The binder covers a mostly helical surface on the transcriptional regulator MraZ, edged by loops and a little strand, where nonpolar side chains lie among arginines and glutamates.

Target sequence: MFRGYDELTMDAKGRIGLPTRYHDRVLAECQGKFVLTVDLREPCLVLYPLTEWEGIEARFNALPGSNPAIAMLKRRILGYATEISLDSAGRFLISPELRQFARLDKHVVLAGQGKKCEIWLKATWDALQAQILAEDFSAADLAQAIDTLAL

Starting binder, an 89-residue minibinder: MNYKNLGNKDYALAAANMWLFDANLFLDYVKETGIRVKKATKIIKKIKVKIKKLRKVAEKGGKGAVKEAEKIVMEIESLFSDLFTLLKQ

The two are predicted to dock like this:
Amino acid sequence: MFRGYDELTMDAKGRIGLPTRYHDRVLAECQGKFVLTVDLREPCLVLYPLTEWEGIEARFNALPGSNPAIAMLKRRILGYATEISLDSAGRFLISPELRQFARLDKHVVLAGQGKKCEIWLKATWDALQAQILAEDFSAADLAQAIDTLAL
Amino acid sequence: MNYKNLGNKDYALAAANMWLFDANLFLDYVKETGIRVKKATKIIKKIKVKIKKLRKVAEKGGKGAVKEAEKIVMEIESLFSDLFTLLKQ
Repeated sequence: MFRGYDELTMDAKGRIGLPTRYHDRVLAECQGKFVLTVDLREPCLVLYPLTEWEGIEARFNALPGSNPAIAMLKRRILGYATEISLDSAGRFLISPELRQFARLDKHVVLAGQGKKCEIWLKATWDALQAQILAEDFSAADLAQAIDTLAL
Repeated sequence: MNYKNLGNKDYALAAANMWLFDANLFLDYVKETGIRVKKATKIIKKIKVKIKKLRKVAEKGGKGAVKEAEKIVMEIESLFSDLFTLLKQ
């Protein structure tokens, strides 16, 4: 289970390190193996433990490929999906193509999203967080979300 | 998409990259399937022109950049919708 966020530094080769608090769990649950791909809606990357990815891939493979929208979804998320493994230092490589997609530079954010992580350019992440804090959400919208979660 | 985010240069440029990736996926799809290649390619070219315009607006920034970027993005989304409709036929 991935939660919170971490500001990370990408090295010159394009590697970032998975935060150490995740290392024991990911070694136990997926042997340090992940799939890295692009997000369906936002200009960020998504990192799935391999075990979680296998379920997602099976659902996509069951969809009819003749539908143009489904064909595009498959090409986007499956076509750019790359299996990665953590190295002995807990780092993984982000390909140049994926770095270009998300406009990644030295400063990135890894954001936990439950069963997956997102990887963002820090400047983009900071702007989105500032926008969320400035949004005029109604108290009713917030109350409804809290009620849904039984918090 | 939250259009207010388009006022941030980094977000707008990243969205432009994402849509260019999508446009190229559609181009590969129509070339591979042969479905409506001529008409689809024309729409894809229009999308790429709008993406270039979005990048210029995002790089320039300044007053009114959000509204200008919103207009361009609505046009991009409409063109992608046209493309989906064309390919379903």

The binder's second helix runs along this surface, from target R103 and P43, past F101, Y80 and R76, to M72 and R75. Its first helix meets target L128 and Q131, and its fourth reaches target P68 and A69.

All structures and outcomes here are computed, not measured: each effect comes from comparing predicted complexes. Every trial makes swaps in the reference, the best binder so far, and is judged against it.

## Trial 1: positions 4 and 22

Are K4→F and D22→Q predicted to compromise binding relative to the reference? Yes, severely, so the starting binder stays.

In the first helix, binder K4 lies against target Q131. In the second, binder D22 forms a salt bridge with target R76. The swaps put a bulky ring beside a polar residue and remove the bridge's negative charge. The variant has no reliable placement on the target, so there are no new contacts to show which matters more.

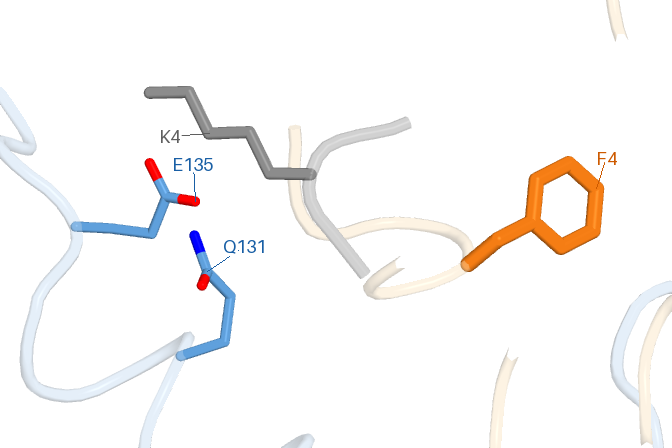
K4→F near target Q131 and E135, with the variant laid onto the earlier design's pose; in close-ups the old side chain is gray, the new one orange and target residues blue. The close-ups each come from a single predicted structure, whose polar contacts are dashed; the discussion ignores those that don't recur across predictions.

## Trial 2: positions 84 and 88

How is the variant with F84→L and K88→S expected to fare? It fares better and becomes the reference.

Both positions are in the fourth helix. Binder F84 rests on target A69, whereas leucine reaches both P68 and A69. A smaller, branched side chain may fit these compact nonpolar residues more closely. Position 88 only grazes target P68 as either lysine or serine, though it cannot be excluded as a contributor.

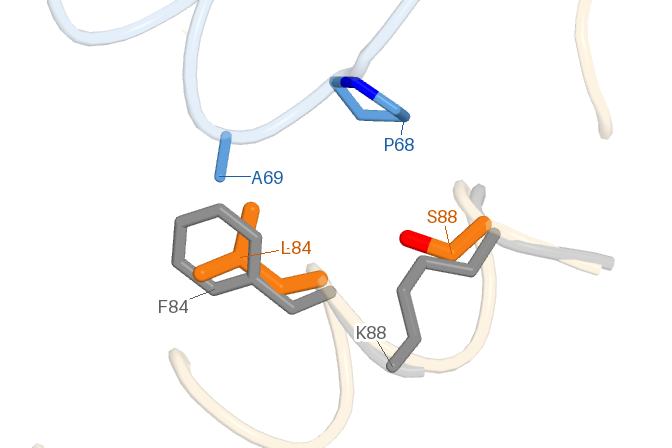
F84→L and K88→S beside target P68 and A69.

## Trial 3: positions 21 and 32

Do F21→Y and E32→L raise predicted binding? They don't; they lower it.

Binder F21, midway along the second helix, sits against target Y80, Q100 and F101. Tyrosine keeps the aromatic neighbours but loses Q100. Farther along, binder E32 pairs with target R75, which uncharged leucine hardly reaches. Binder N2 gains a hydrogen bond to target E135, but the lost salt bridge, or a hydroxyl in a largely nonpolar site, may outweigh it.

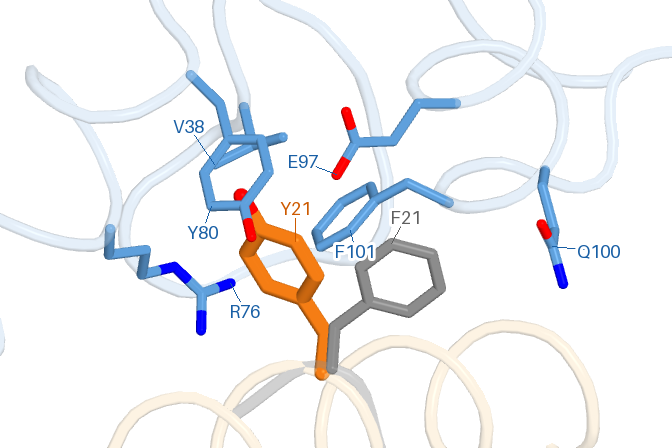
F21→Y among target V38, R76, Y80, E97, Q100 and F101.

## Trial 4: positions 14 and 21

Do A14→E and F21→D compromise modelled binding? Yes, by a large margin.

Binder A14 is a small contact on target P43, and binder F21 covers target Y80 and F101. Both become acidic, and no convincing complex emerges. Burying a short, charged aspartate against aromatic rings is a plausible cause, although this trial cannot separate the swaps.

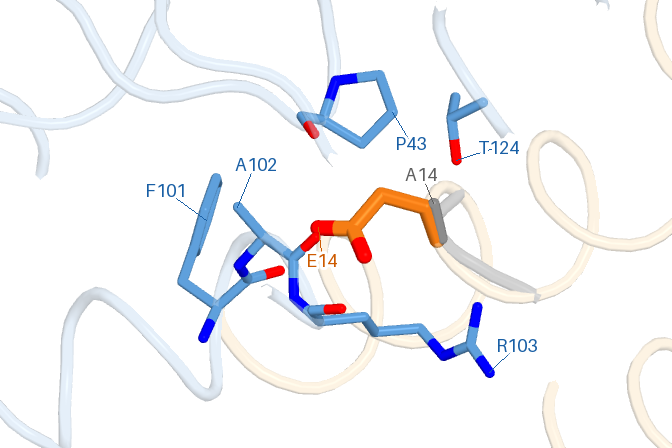
A14→E near target P43, F101, A102, R103 and T124, with the variant laid onto the earlier design's pose.

## Trial 5: positions 17 and 18

How does the variant with N17→D and M18→G compare in the prediction? It fares far worse.

Binder N17 hydrogen-bonds to the backbone of target Q100 and leans on R103. Binder M18 fills a site lined by target R41, E42, P43, R76 and F101. Aspartate lacks asparagine's side-chain hydrogen-bond donor, while glycine would empty the site and tends to loosen helices. Either could explain why the binder's position becomes uncertain.

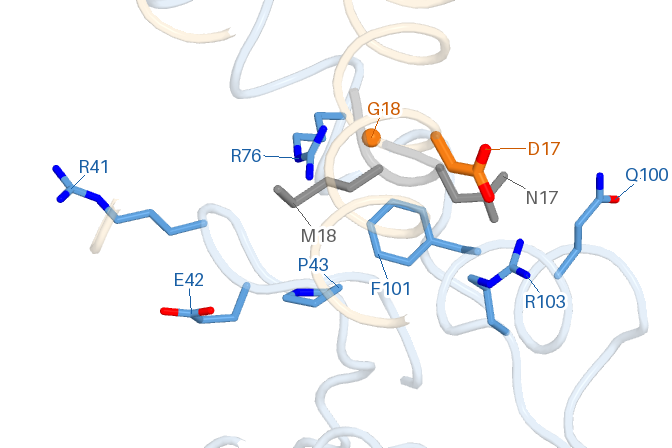
M18→G and N17→D beside target R41, E42, P43, R76, Q100, F101 and R103.

## Trial 6: positions 26 and 32

Are F26→Y and E32→W expected to raise binding? They aren't; they lower it sharply.

Binder F26 makes a nonpolar contact with target M72, and tyrosine adds a polar tip to that ring. Tryptophan replaces the acid paired with target R75 with a large neutral group. The variant finds no dependable pose, so crowding and lost charge pairing remain guesses.

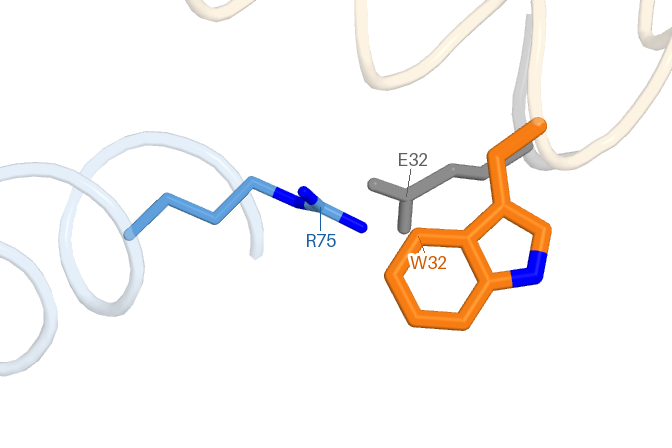
E32→W near target R75, with the variant laid onto the earlier design's pose.

## Trial 7: positions 18 and 32

Do M18→I and E32→K compromise predicted binding? Yes, greatly.

Isoleucine is nonpolar, but it branches near the backbone and may lack methionine's reach between target P43, R76 and F101. Lysine at binder position 32 would face target R75 with a like charge, turning attraction into repulsion. Again the complex cannot be modelled with confidence.

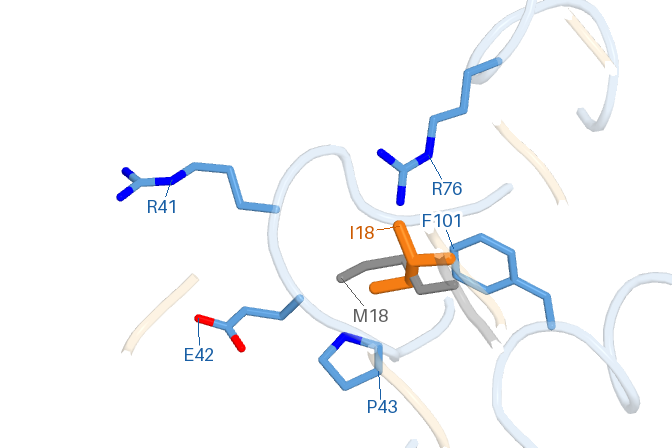
M18→I beside target R41, E42, P43, R76 and F101.

## Trial 8: positions 10 and 26

How is the variant with D10→W and F26→M predicted to fare? About equally, so the reference is unchanged.

Binder D10, early in the second helix, forms a salt bridge with target R103 and touches A123. Tryptophan gives up the bridge and lies on target A123 and T124. Methionine at position 26 keeps the contact with target M72. Elsewhere, binder Y11 and F21 gain packing on target E42 and E97 respectively, while binder K4 leaves target Q131. The R103 bridge appears replaceable, unless other gains mask its loss.

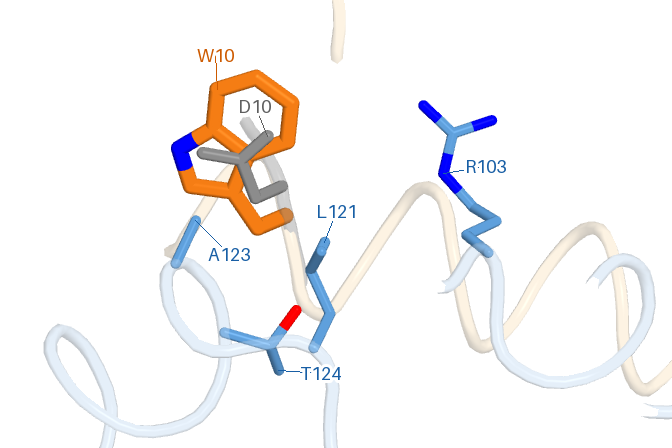
D10→W near target R103, L121, A123 and T124.

## Trial 9: positions 18 and 25

Do M18→L and L25→K raise computed binding? No, they lower it.

Leucine at binder position 18 keeps target R76 and F101 but misses the R41, E42 and P43 loop that methionine reaches. Binder L25 rests on target R75, R76 and Y80. Lysine there touches only target M72 and R75, bringing positive charge to an already positive area.

Binder F21 also trades target F101 for R76, and binder N17 loses target R103. Looser packing at the centre of the interface probably contributes to the decline.

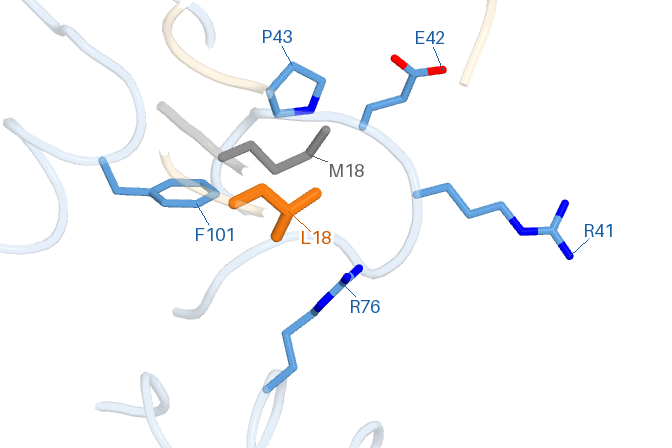
M18→L beside target R41, E42, P43, R76 and F101.

## Trial 10: positions 10 and 18

Are D10→K and M18→F expected to compromise binding? Yes, heavily.

Lysine at binder position 10 keeps target A123 but loses the salt bridge, and may be repelled by target R103. Phenylalanine at position 18 retains most of methionine's neighbours, gaining target L40 and losing R76. Since trial 8 tolerates losing the bridge, the charge reversal or the rigid ring seems a likelier cause than that loss alone.

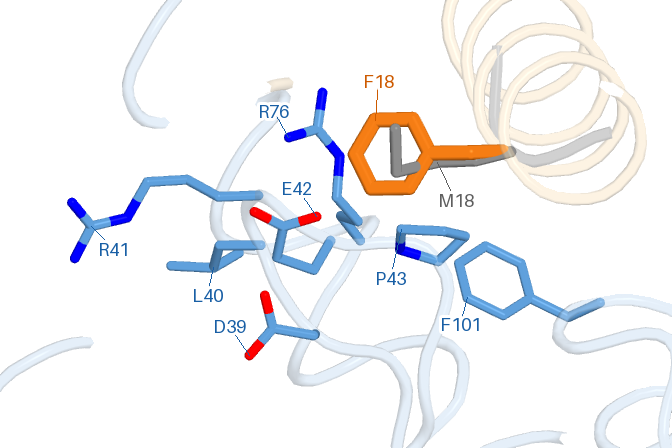
M18→F among target D39, L40, R41, E42, P43, R76 and F101.

## Trial 11: positions 22 and 26

How does the variant with D22→Q and F26→L fare in the prediction? It fares worse.

Glutamine at binder position 22 replaces the salt bridge to target R76 with a hydrogen bond and also touches target M72. Leucine at position 26 still meets M72, with a smaller side chain. Weaker electrostatic attraction or thinner nonpolar cover could be responsible. D22→Q is compatible with a defined pose here, so the collapse in trial 1 probably involves K4→F.

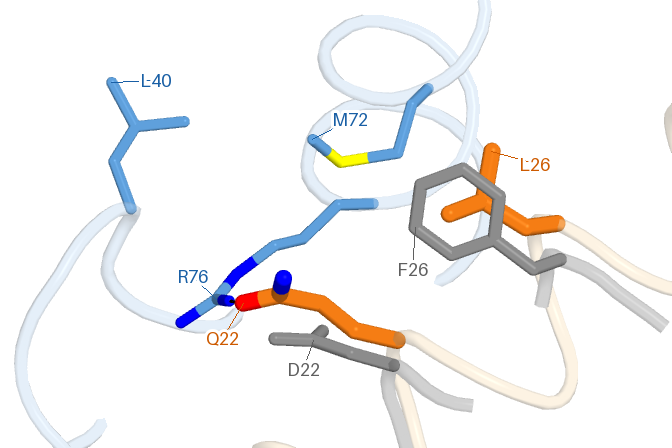
D22→Q and F26→L near target L40, M72 and R76.

## Trial 12: positions 32 and 84

Do E32→Y and L84→Y raise predicted binding? They don't; it falls.

Tyrosine at binder position 32 loses the salt bridge to target R75 and finds no lasting partner. At position 84, tyrosine keeps target A69 but exchanges P68 for M72. Like the original phenylalanine, it misses P68, which hints that leucine suits this corner better than a ring does.

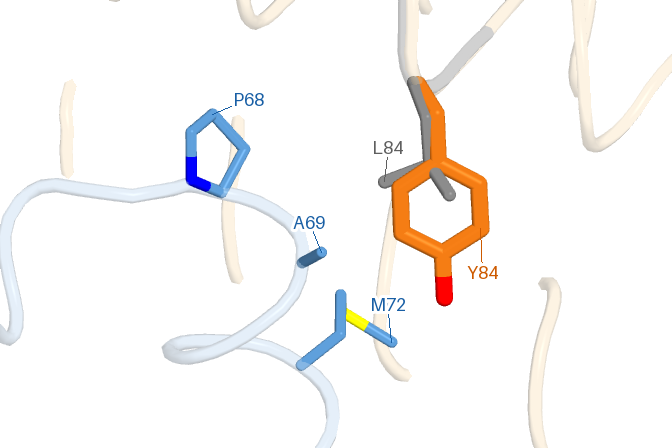
L84→Y beside target P68, A69 and M72.

## Trial 13: positions 5 and 21

Do N5→L and F21→M compromise modelled binding? No, the variant roughly matches the reference, which stays.

Binder N5, in the first helix, touches target L128 and Q131, and leucine adds A127. Methionine at position 21 keeps target Y80 and F101, drops Q100 and reaches V38 and R76. Meanwhile binder Y11 loses target L128, and binder M18 loses target P43. The gains and losses may cancel, and position 21 seems able to do without a ring.

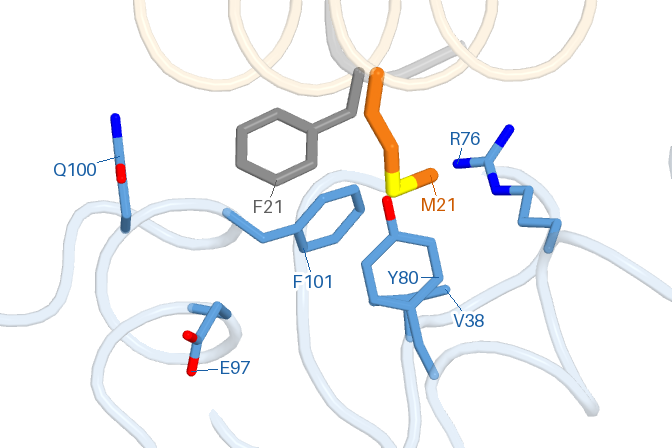
F21→M among target V38, R76, Y80, E97, Q100 and F101.

## Trial 14: positions 14 and 26

How is the variant with A14→E and F26→L expected to fare? It fares worse.

Where binder A14 touches only target P43, glutamate adds a salt bridge to target R103 and a hydrogen bond to T124. Leucine at position 26 stays on target M72, but binder Y29 loses M72 and binder M18 loses target R41.

The new polar contacts do not explain the decline. F26→L, shared with trial 11, is a suspect, as is the cost of partly burying a charge. A14→E permits a defined pose here, which points toward F21→D in trial 4.

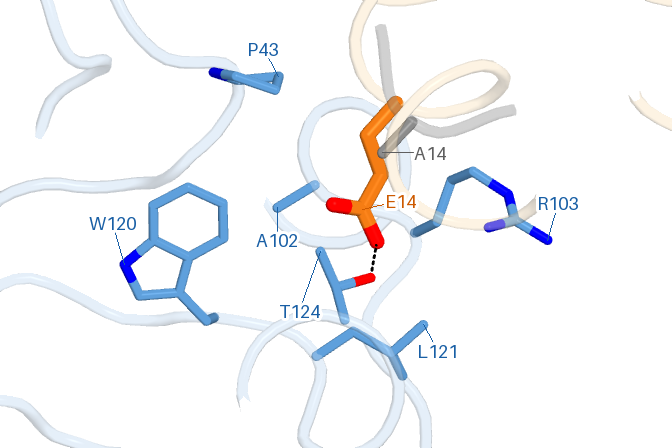
A14→E near target P43, A102, R103, W120, L121 and T124.

## Trial 15: positions 5 and 15

Do N5→L and A15→V raise predicted binding? They do, and both enter the reference.

As in trial 13, leucine at binder position 5 adds target A127 to L128 and Q131, while binder Y11 loses L128. A nonpolar side chain plausibly suits this alanine and leucine patch. Position 15, in the second helix, scarcely meets target P43 before or after, so contacts reveal little about valine's role. Neither swap is tested alone, and the credit belongs to the pair.

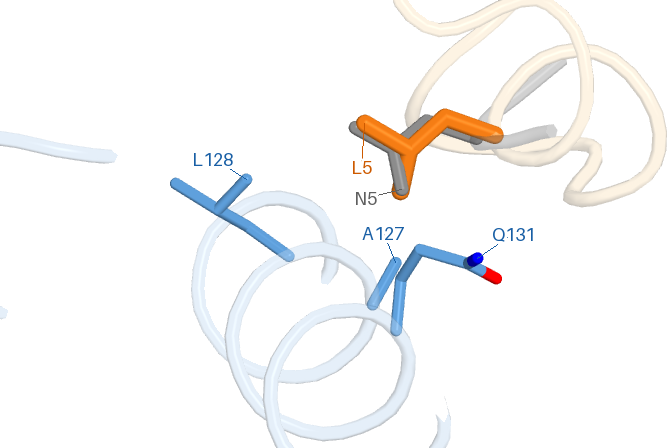
N5→L against target A127, L128 and Q131.

## Trial 16: positions 8 and 26

Are N8→L and F26→Q predicted to compromise binding? Yes, by a wide margin.

Binder N8, in the loop between the first two helices, touches target A127, and leucine adds Q131. Glutamine at position 26 stays beside target M72 and hydrogen-bonds to R75. However, binder Y29 loses target A71 and M72, and a backbone hydrogen bond between binder D10 and target R103 disappears. A polar group may disrupt the nonpolar cluster around M72, though the loop swap could also be costly.

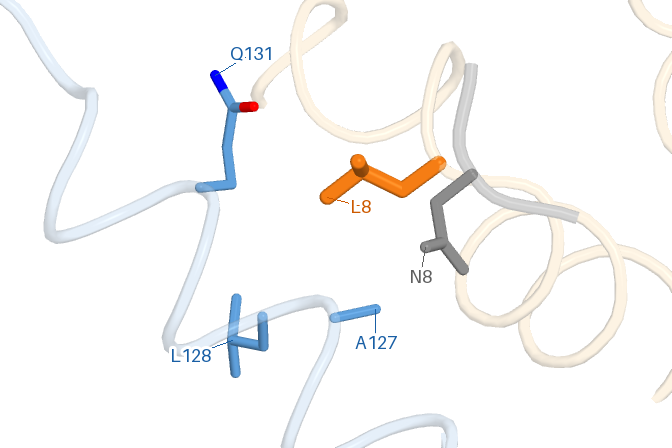
N8→L near target A127, L128 and Q131.

## Trial 17: positions 14 and 21

How does the variant with A14→Q and F21→I compare in the prediction? It fares better, and both swaps are kept.

Glutamine at binder position 14 hydrogen-bonds to the backbone of target P43 and A102 and to T124, while resting against P43, R103 and L121. Unlike glutamate, its amide can donate to backbone carbonyls, which may explain the better fit. Isoleucine at position 21 loses target Q100 but keeps Y80 and F101.

Binder N2 gains a hydrogen bond to target Q131 as binder L5 leaves it, and binder D10 loses its contacts with target A123 and R103. Glutamine's network is an appealing explanation, but isoleucine's share is unknown.

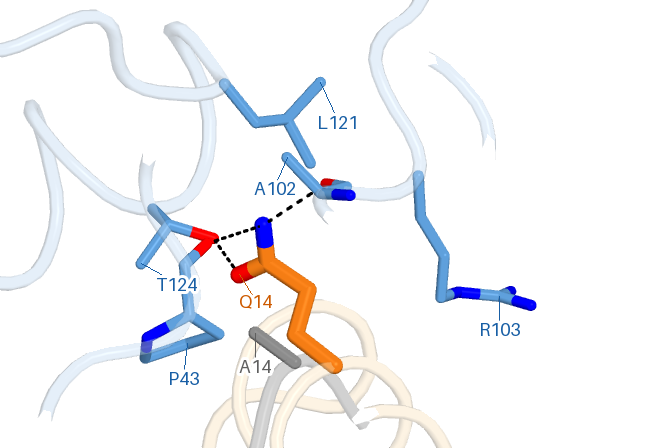
A14→Q among target P43, A102, R103, L121 and T124.

## What this target wants

The best design overall comes from trial 17 and carries N5→L, A14→Q, A15→V, F21→I, F84→L and K88→S. It is predicted to bind far better than the starting binder, with a confidently modelled interface.

Final binder: MNYKLLGNKDYALQVANMWLIDANLFLDYVKETGIRVKKATKIIKKIKVKIKKLRKVAEKGGKGAVKEAEKIVMEIESLFSDLLTLLSQ

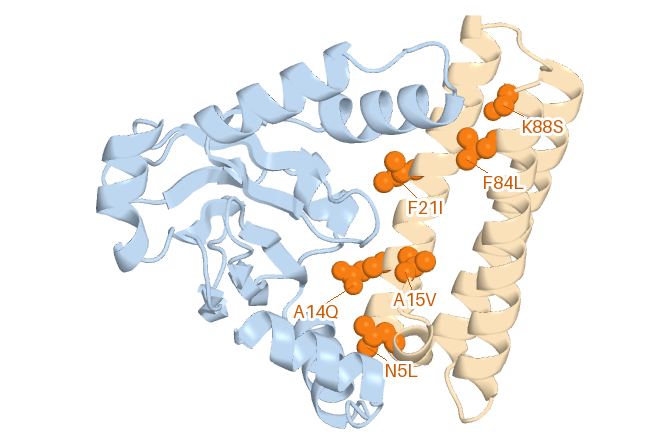
The whole final complex, with the target pale blue, the binder pale orange and side chains that differ from the start as orange spheres.

The binder's second helix carries most of the interface. Because every trial pairs swaps, the preferences at single positions are inferences.

At the centre, the predictions favor flexible methionine at binder position 18, spanning the target's R41 to P43 loop, R76 and F101. They favor a nonpolar side chain at 21, such as isoleucine, against target Y80 and F101, with leucine alongside at 25. Position 26 does best with phenylalanine or methionine on target M72, next to binder Y29.

Among polar contacts, they favor acids at binder positions 22 and 32, facing target R76 and R75, and neutral amides at 14 and 17 that can bond to the target's backbone. Binder Y11 keeps its hydrogen bond to target E42 in the final design, while the salt bridge from binder D10 appears dispensable. At the edges, leucine is favored at binder position 5 on target A127 and L128, and at 84 on target P68 and A69.

The predictions argue against lysine facing the target's arginines, polar groups at binder positions 21 and 26, leucine at 26, a ring at 4, and replacing M18 or E32 with any of the residues tried.